# Redesigning a minibinder for Nocardia EspG

The target is EspG, an ESX secretion-associated protein from Nocardia: MSEPQWRLDGEMFSQAVRAFGRDRLPYPIRVLPLGPTETPPTFDEYEQVRLAAARRLAELADERLFRTLETLLEPQVRIEVHGIYDRGFERVVRMHAGVTGQSATLAAQAPGPTKDYGGDVLLHTLPAQQLAAEIVSYLPRCAAGGYATVHGARADIGKVEYARHPTRISRTEEINRIIRRPRSGIGEIGVFAGPAIDSRLTGNPHGFHWMDYLPQDGRYLLINHTKEEFTLTPGAPEEITRRLQQAVVTVRPAASSRPGTRRDHARDDLDADDRYYQERSSRGRPT

The starting binder has 64 residues: MRRRTAAELDAGLSVEEKIEAYFERNYEPGPEVRREIRRQFYDAADEENSSFMRFIREFGLLAA

This is the structural model for those sequences.
Amino acid sequence: MSEPQWRLDGEMFSQAVRAFGRDRLPYPIRVLPLGPTETPPTFDEYEQVRLAAARRLAELADERLFRTLETLLEPQVRIEVHGIYDRGFERVVRMHAGVTGQSATLAAQAPGPTKDYGGDVLLHTLPAQQLAAEIVSYLPRCAAGGYATVHGARADIGKVEYARHPTRISRTEEINRIIRRPRSGIGEIGVFAGPAIDSRLTGNPHGFHWMDYLPQDGRYLLINHTKEEFTLTPGAPEEITRRLQQAVVTVRPAASSRPGTRRDHARDDLDADDRYYQERSSRGRPT
Amino acid sequence: MRRRTAAELDAGLSVEEKIEAYFERNYEPGPEVRREIRRQFYDAADEENSSFMRFIREFGLLAA
């Protein structure tokens, strides 16, 4: 785990995002300006807090912080990580990351005053190839679950099997003996092209979910292949890292889609359409 | 019926309608504070409408 280069309180982070012309915090980061109070703050109190945070940000800001925030907020690839844990719900995982070229920024939000809002935002600037492992290092510690990988369909979840076959358990039973148990935690990793300009209703085809079944078992991943079909597999840290790394590669946009862009290495694509990620994927070689 | 909270009264409204209703019930702030309050409404909507919340609902994982 690398050391963060900056620690911004929530108000400083809000002002930094506002300075990039964004009207929304990067999902799932959430900020409560004055914390929980018995009486809602007045608009003058809001303004005082906003101005004080802007001054603190100005004292900290330099070219490195600008580049860090630019990669976070205007990336080629973004990653959204949101997790909820049953033990008091005070443990909420909130991370946002961006990748541009060989650089990455990770914003990891510390627990906040309530389950609905986070605290200080820790900013990491790191090489893109190290981002996935850094994200996984922020997840609550949990060993891989003990049940073997199973492939199934959404229709199998919750289905009651009236077994007349004593020799082995059904696929439905295999799925439900994992999923139907109480969870200690659940979360999502989403991987998308481009900045979080619009969080509306696009699917998450390159992301996946984790589910923790502590203390009796461990972590599983649920990976959707279609709207109906999924794989449920033990979620070792190395497996999460590998899948996240691959998702970032898959999502990365081709440079030749923009006017005047990188034609020197992209000439190997021979003016290929950016939708021909296949040429870049074949050079990337499967494991 | 008079016991309804603001959240209950706002049920079914779009984000913009919720924001308008909020400012109708409160005095108008200066432009920067207005922007910050609008941001909070949009951040809440982004979480509520997220793929994560849809996944939880579709897989029946929010049941107590």

The site includes a target helix bearing F43 and Y46, a loop running from D23 to P33, and strands carrying H82, I84 and I186. All structures and binding outcomes here are computed, not measured. Substitutions are always in the binder, and each round is compared with the baseline, the leading design at that point.

## Helix 3 and its flanking contacts

Problem 1. Should we worry about what E28->I and R39->L do to binding?

Solution. Yes, binding is predicted to worsen. Binder I28 reaches target P40, but L39 keeps only target D23, whereas arginine also met L25. The binder moves, losing its Y27 and P29 contacts with target F43 and the salt bridge from its E32 to target R18. The starting design remains the baseline.

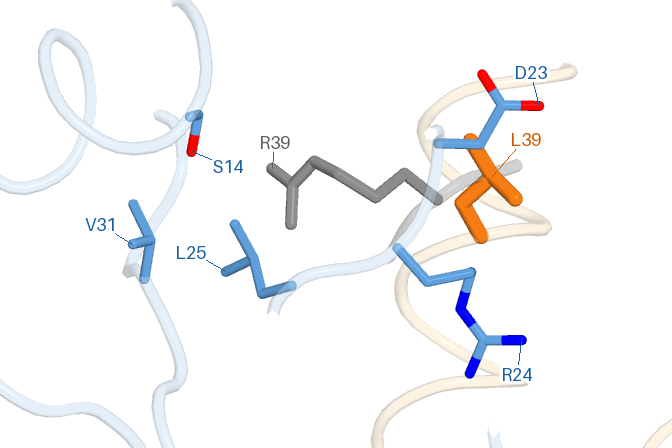
R39->L near target D23, R24 and L25, with the old side chain gray, the new one orange and target residues blue. In every panel, a dashed line is a polar contact in that particular model; the text counts only contacts that most of the models share.

Problem 2. Are E28->W, Q40->M, E47->N and F55->Y tolerated without loss of affinity?

Solution. No, predicted affinity falls sharply, and no reliable complex emerges. Binder E47 forms salt bridges with target R30 and R94, which neutral asparagine cannot replace. Tyrosine also adds a hydroxyl where F55 meets target I186 and L222. Either could matter, and the set is dropped.

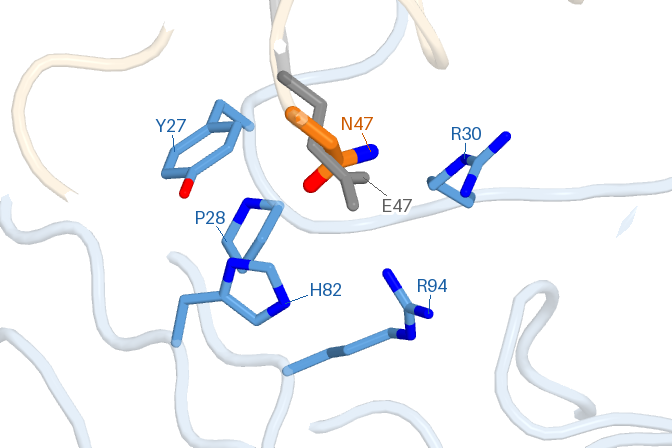
E47->N with target R30, H82 and R94.

Problem 3. Do E36->R and E58->Q help, hurt or leave binding alone?

Solution. They hurt predicted binding and are discarded. Binder R36 gains a salt bridge with target E11, while position 58 trades its salt bridge with target R154 for a hydrogen bond. The binder repositions and its D43 loses target L25, so the new charge pair may not repay the losses.

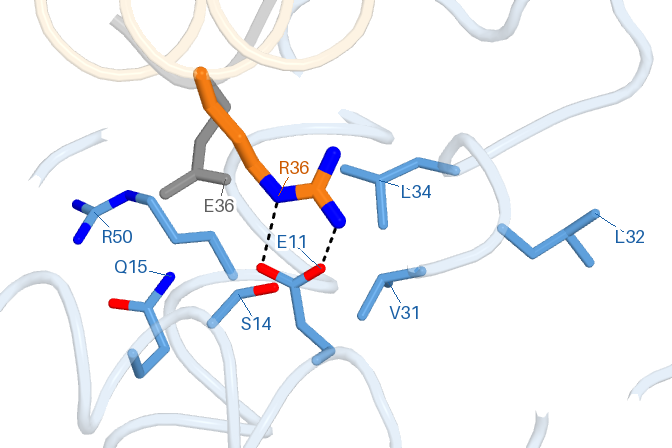
E36->R with target E11, S14 and L34.

Problem 4. Is there cause for concern in F23->Y, N26->L, D43->E and F52->Y?

Solution. Yes, predicted binding is far worse, with no dependable placement, so the baseline stays. Binder positions 23 and 26 only graze the target. D43, however, hydrogen-bonds to the backbone of target L25, and F52 nestles among target H82, I84 and I186. Lengthening either side chain may spoil a close fit.

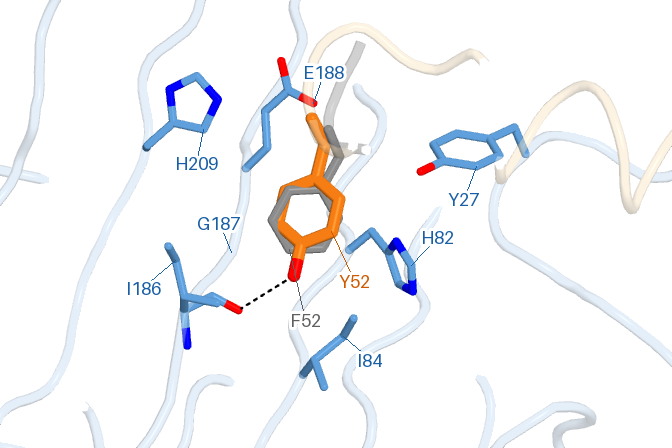
F52->Y with target H82, I84 and I186.

Problem 5. Does affinity survive F23->L and E32->N?

Solution. Yes, predicted affinity is about the same, though the pair is not adopted. Binder F23 had little target contact to lose. N32 replaces the salt bridge to target R18 with a hydrogen bond and still leans on target R50, suggesting that this charge is dispensable.

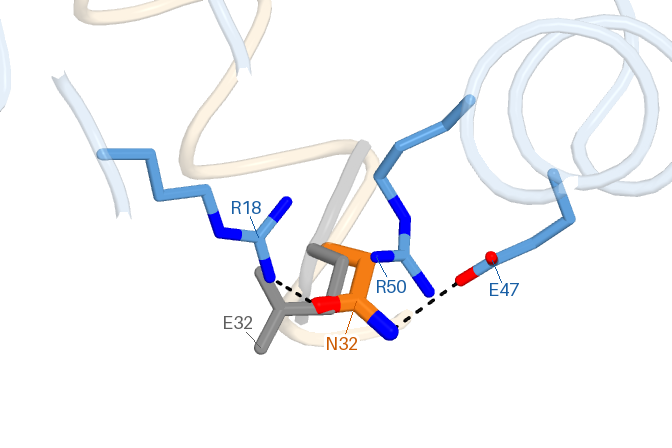
E32->N with target R18 and R50.

Problem 6. How do R39->Q and F59->L rate: helpful, harmful or neutral?

Solution. Helpful: predicted binding improves, and both enter the baseline. Binder Q39 hydrogen-bonds to target S14 and R18 and adds R24 to its contacts with D23 and L25. A neutral amide plausibly suits these arginine neighbours better than another positive charge. L59 gives up phenylalanine's contacts, including target I157 and L222, for R183, while binder I56 and L62 pick up target I186 and I157. The credit cannot be divided between the substitutions.

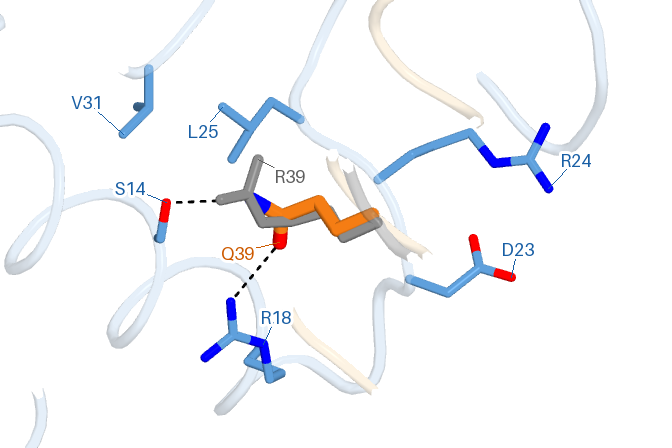
R39->Q with target S14, R18 and R24.

## The junction of helices 3 and 4

Problem 7. Should Y42->F and S50->D worry us?

Solution. Yes, predicted binding deteriorates greatly, no convincing complex forms, and neither is kept. Binder Y42, resting against target R24, loses only its hydroxyl. Loop residue S50 hydrogen-bonds to target Y27, and aspartate there might disturb that bond or repel nearby target E188.

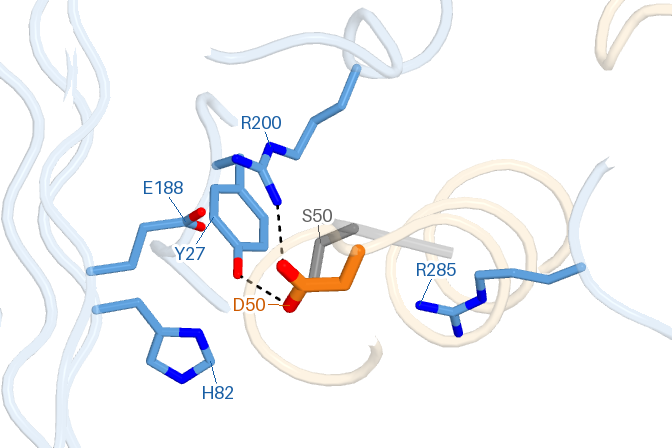
S50->D with target Y27, H82 and E188.

Problem 8. Can the binder accept V33->M, E36->W, S50->Y and F55->H without losing affinity?

Solution. No, the predicted loss is large and the binder cannot be placed reliably. Binder V33 fits against target F43, Y46 and E47, and in this baseline E36 forms a salt bridge with target R18. Added bulk at 33, 36 and 50 may crowd the interface, while H55 makes a hydrophobic contact more polar. All are dropped.

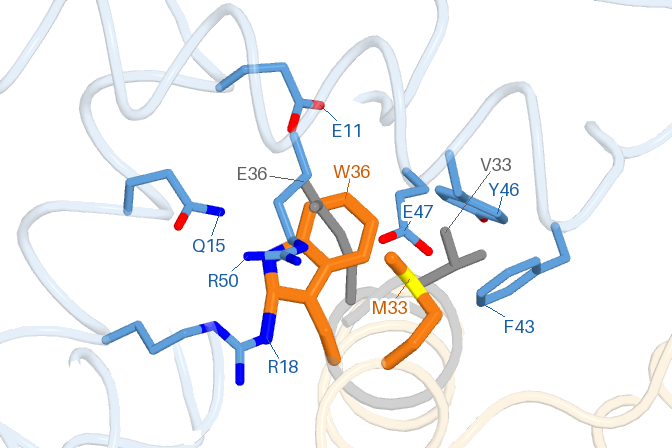
E36->W and V33->M with target R18, F43 and Y46.

Problem 9. Rate Q40->H, F52->S, F55->L and A64->D: helps, hurts or neutral?

Solution. The set hurts predicted binding badly and is discarded. Binder S52 hydrogen-bonds to target G187 and E188 but abandons H82, I84 and I186. L55 also loses target I186, H40 only brushes the target, and D64 makes no lasting contact. The binder shifts, and new polar bonds apparently cannot replace the buried aromatic surface.

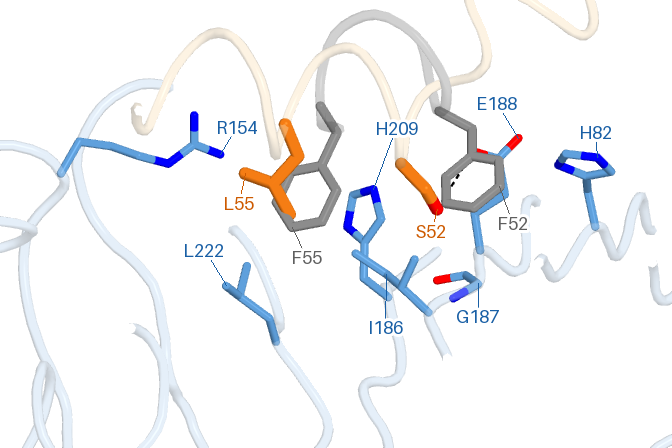
F52->S and F55->L with target H82, I186 and L222.

Problem 10. Need we worry about P29->S, V33->R, D46->E and L62->R?

Solution. Yes, binding is predicted to be much weaker, so the baseline holds. In a displaced binder, positions 29 and 33 both lose target F43, and R62 loses target I157. Binder E46 forfeits aspartate's salt bridge with target R24 and approaches the like-charged target E80. Any of these changes could contribute.

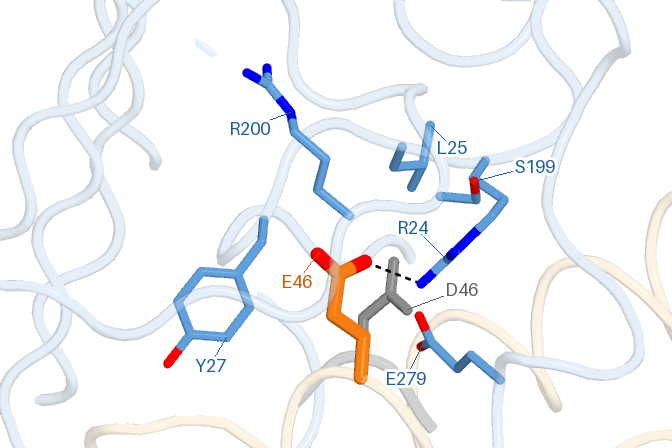
D46->E with target R24, L25 and Y27.

## The target's loop and strands

Problem 11. Are Q40->L and F52->K tolerated?

Solution. No, predicted affinity drops steeply, without a credible bound arrangement, and both are dropped. Binder Q40 lies against target P33. F52 has much more to lose, and a flexible, charged lysine seems a poor match for target I84 and I186, though its effect is not isolated.

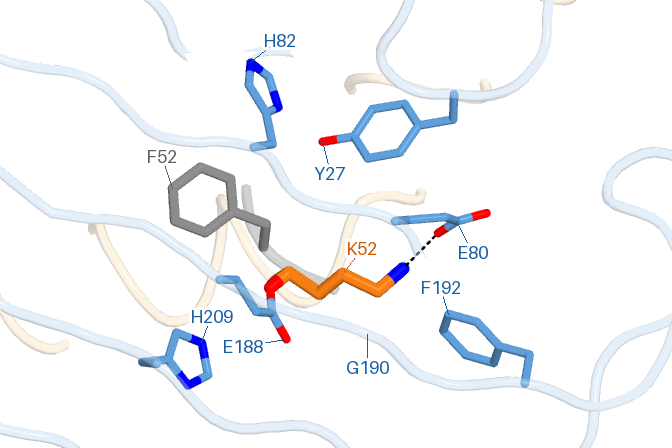
F52->K with target Y27, H82 and E188.

Problem 12. Do Q39->R and D43->T help, hurt or make no difference?

Solution. They hurt predicted binding greatly and are not kept. Restoring arginine at binder position 39 removes the hydrogen bond to target R18 and returns positive charge beside target R24. T43 keeps the bond to the backbone of target L25 but loses contact with R24. This agrees with glutamine suiting position 39, although threonine may share the blame.

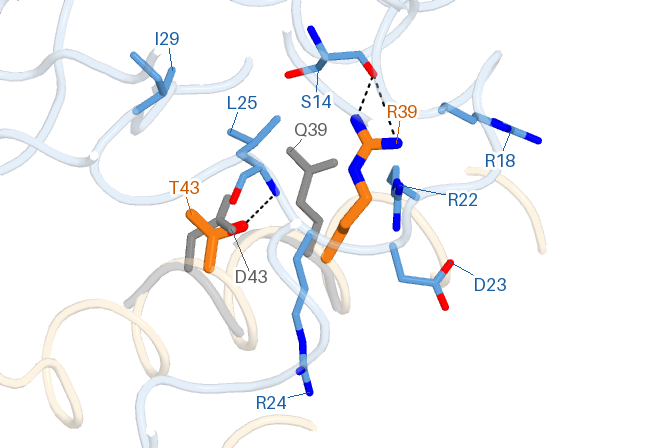
Q39->R and D43->T with target S14, R18, R24 and L25.

Problem 13. Are V33->L and F52->T grounds for worry?

Solution. Yes, predicted binding is far poorer, no trustworthy complex appears, and the baseline stands. Leucine may be too large where binder V33 meets target F43 and Y46, and threonine is probably too small to cover the strand surface beneath binder F52.

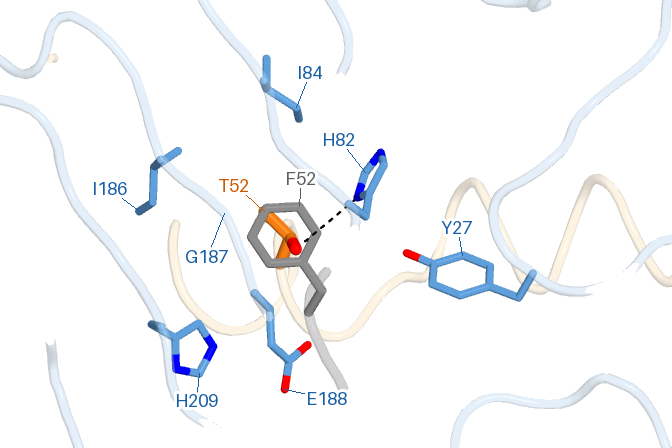
F52->T with target H82, I84 and I186.

Problem 14. Are Y27->G, Q40->Y, Y42->L and D43->N tolerated without loss of affinity?

Solution. Yes, predicted affinity even improves, and all four join the baseline. Binder Y40 leaves target P33 to lie against and hydrogen-bond with target Y117. L42 touches target D23 as well as R24, and N43, similar in shape to aspartate, preserves the bond to target L25. Binder G27 largely releases target F43, but binder F23 now engages it. The Y117 contact is a plausible source of the gain, but is not tested alone.

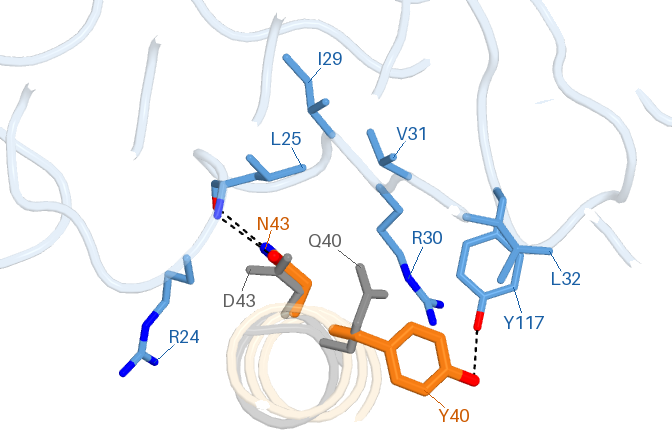
D43->N and Q40->Y with target R24, L25 and Y117.

Problem 15. What is the verdict on D46->T, F52->P, L62->F and A63->R: helpful, harmful or neutral?

Solution. Very harmful to predicted binding, with no well-defined complex, so none is kept. Binder T46 cannot form aspartate's salt bridge with target R24. Proline at 52 removes both the aromatic ring and the backbone NH, endangering the hydrogen bond to target E188. The part played by positions 62 and 63 is unclear.

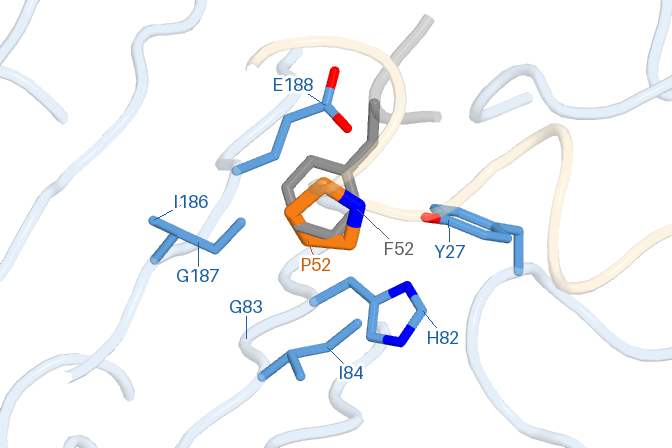
F52->P with target H82, I186 and E188.

Problem 16. Should we worry about L42->I and F52->W?

Solution. Yes, predicted binding is far worse, and the baseline is retained. Binder W52 keeps phenylalanine's partners and adds a hydrogen bond to target H82, while I42 loses target D23. The binder moves and its F23 leaves target F43. The larger ring may force that movement, but the contacts alone do not explain so large a loss.

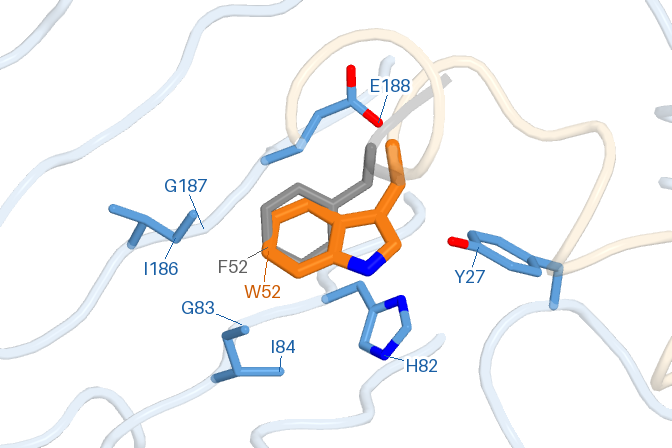
F52->W with target H82, I84 and I186.

## The whole interface

The best design comes from round 14 and carries Y27->G, R39->Q, Q40->Y, Y42->L, D43->N and F59->L. Its interface is modelled with confidence, and it is predicted to bind far better than the start.

Its sequence is: MRRRTAAELDAGLSVEEKIEAYFERNGEPGPEVRREIRQYFLNAADEENSSFMRFIRELGLLAA

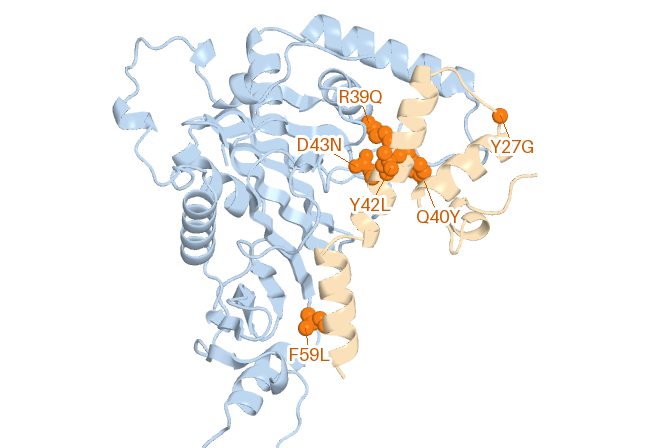
The final complex, with the target pale blue, the binder pale orange and side chains that differ from the start as orange spheres.

The predictions favor phenylalanine at binder positions 52 and 55, covering the target's strands around I186, with I56, L59 and L62 extending the hydrophobic contact. They also favor compact V33 against target F43 and Y46. Every round replacing F52, F55 or V33 fares far worse, though always alongside other substitutions.

Near the target's loop, the predictions favor neutral amides at binder positions 39 and 43, leucine at 42, and a tyrosine at 40 that reaches target Y117. Binder D46 and E47 supply acids for target R24, R30 and R94, and small S50 bonds to target Y27. The charge at binder position 32 appears optional. The changes to avoid, on these predictions, are resizing the hydrophobic anchors, exchanging them for polar residues, restoring positive charge at 39, and breaking the salt bridges from 46 and 47.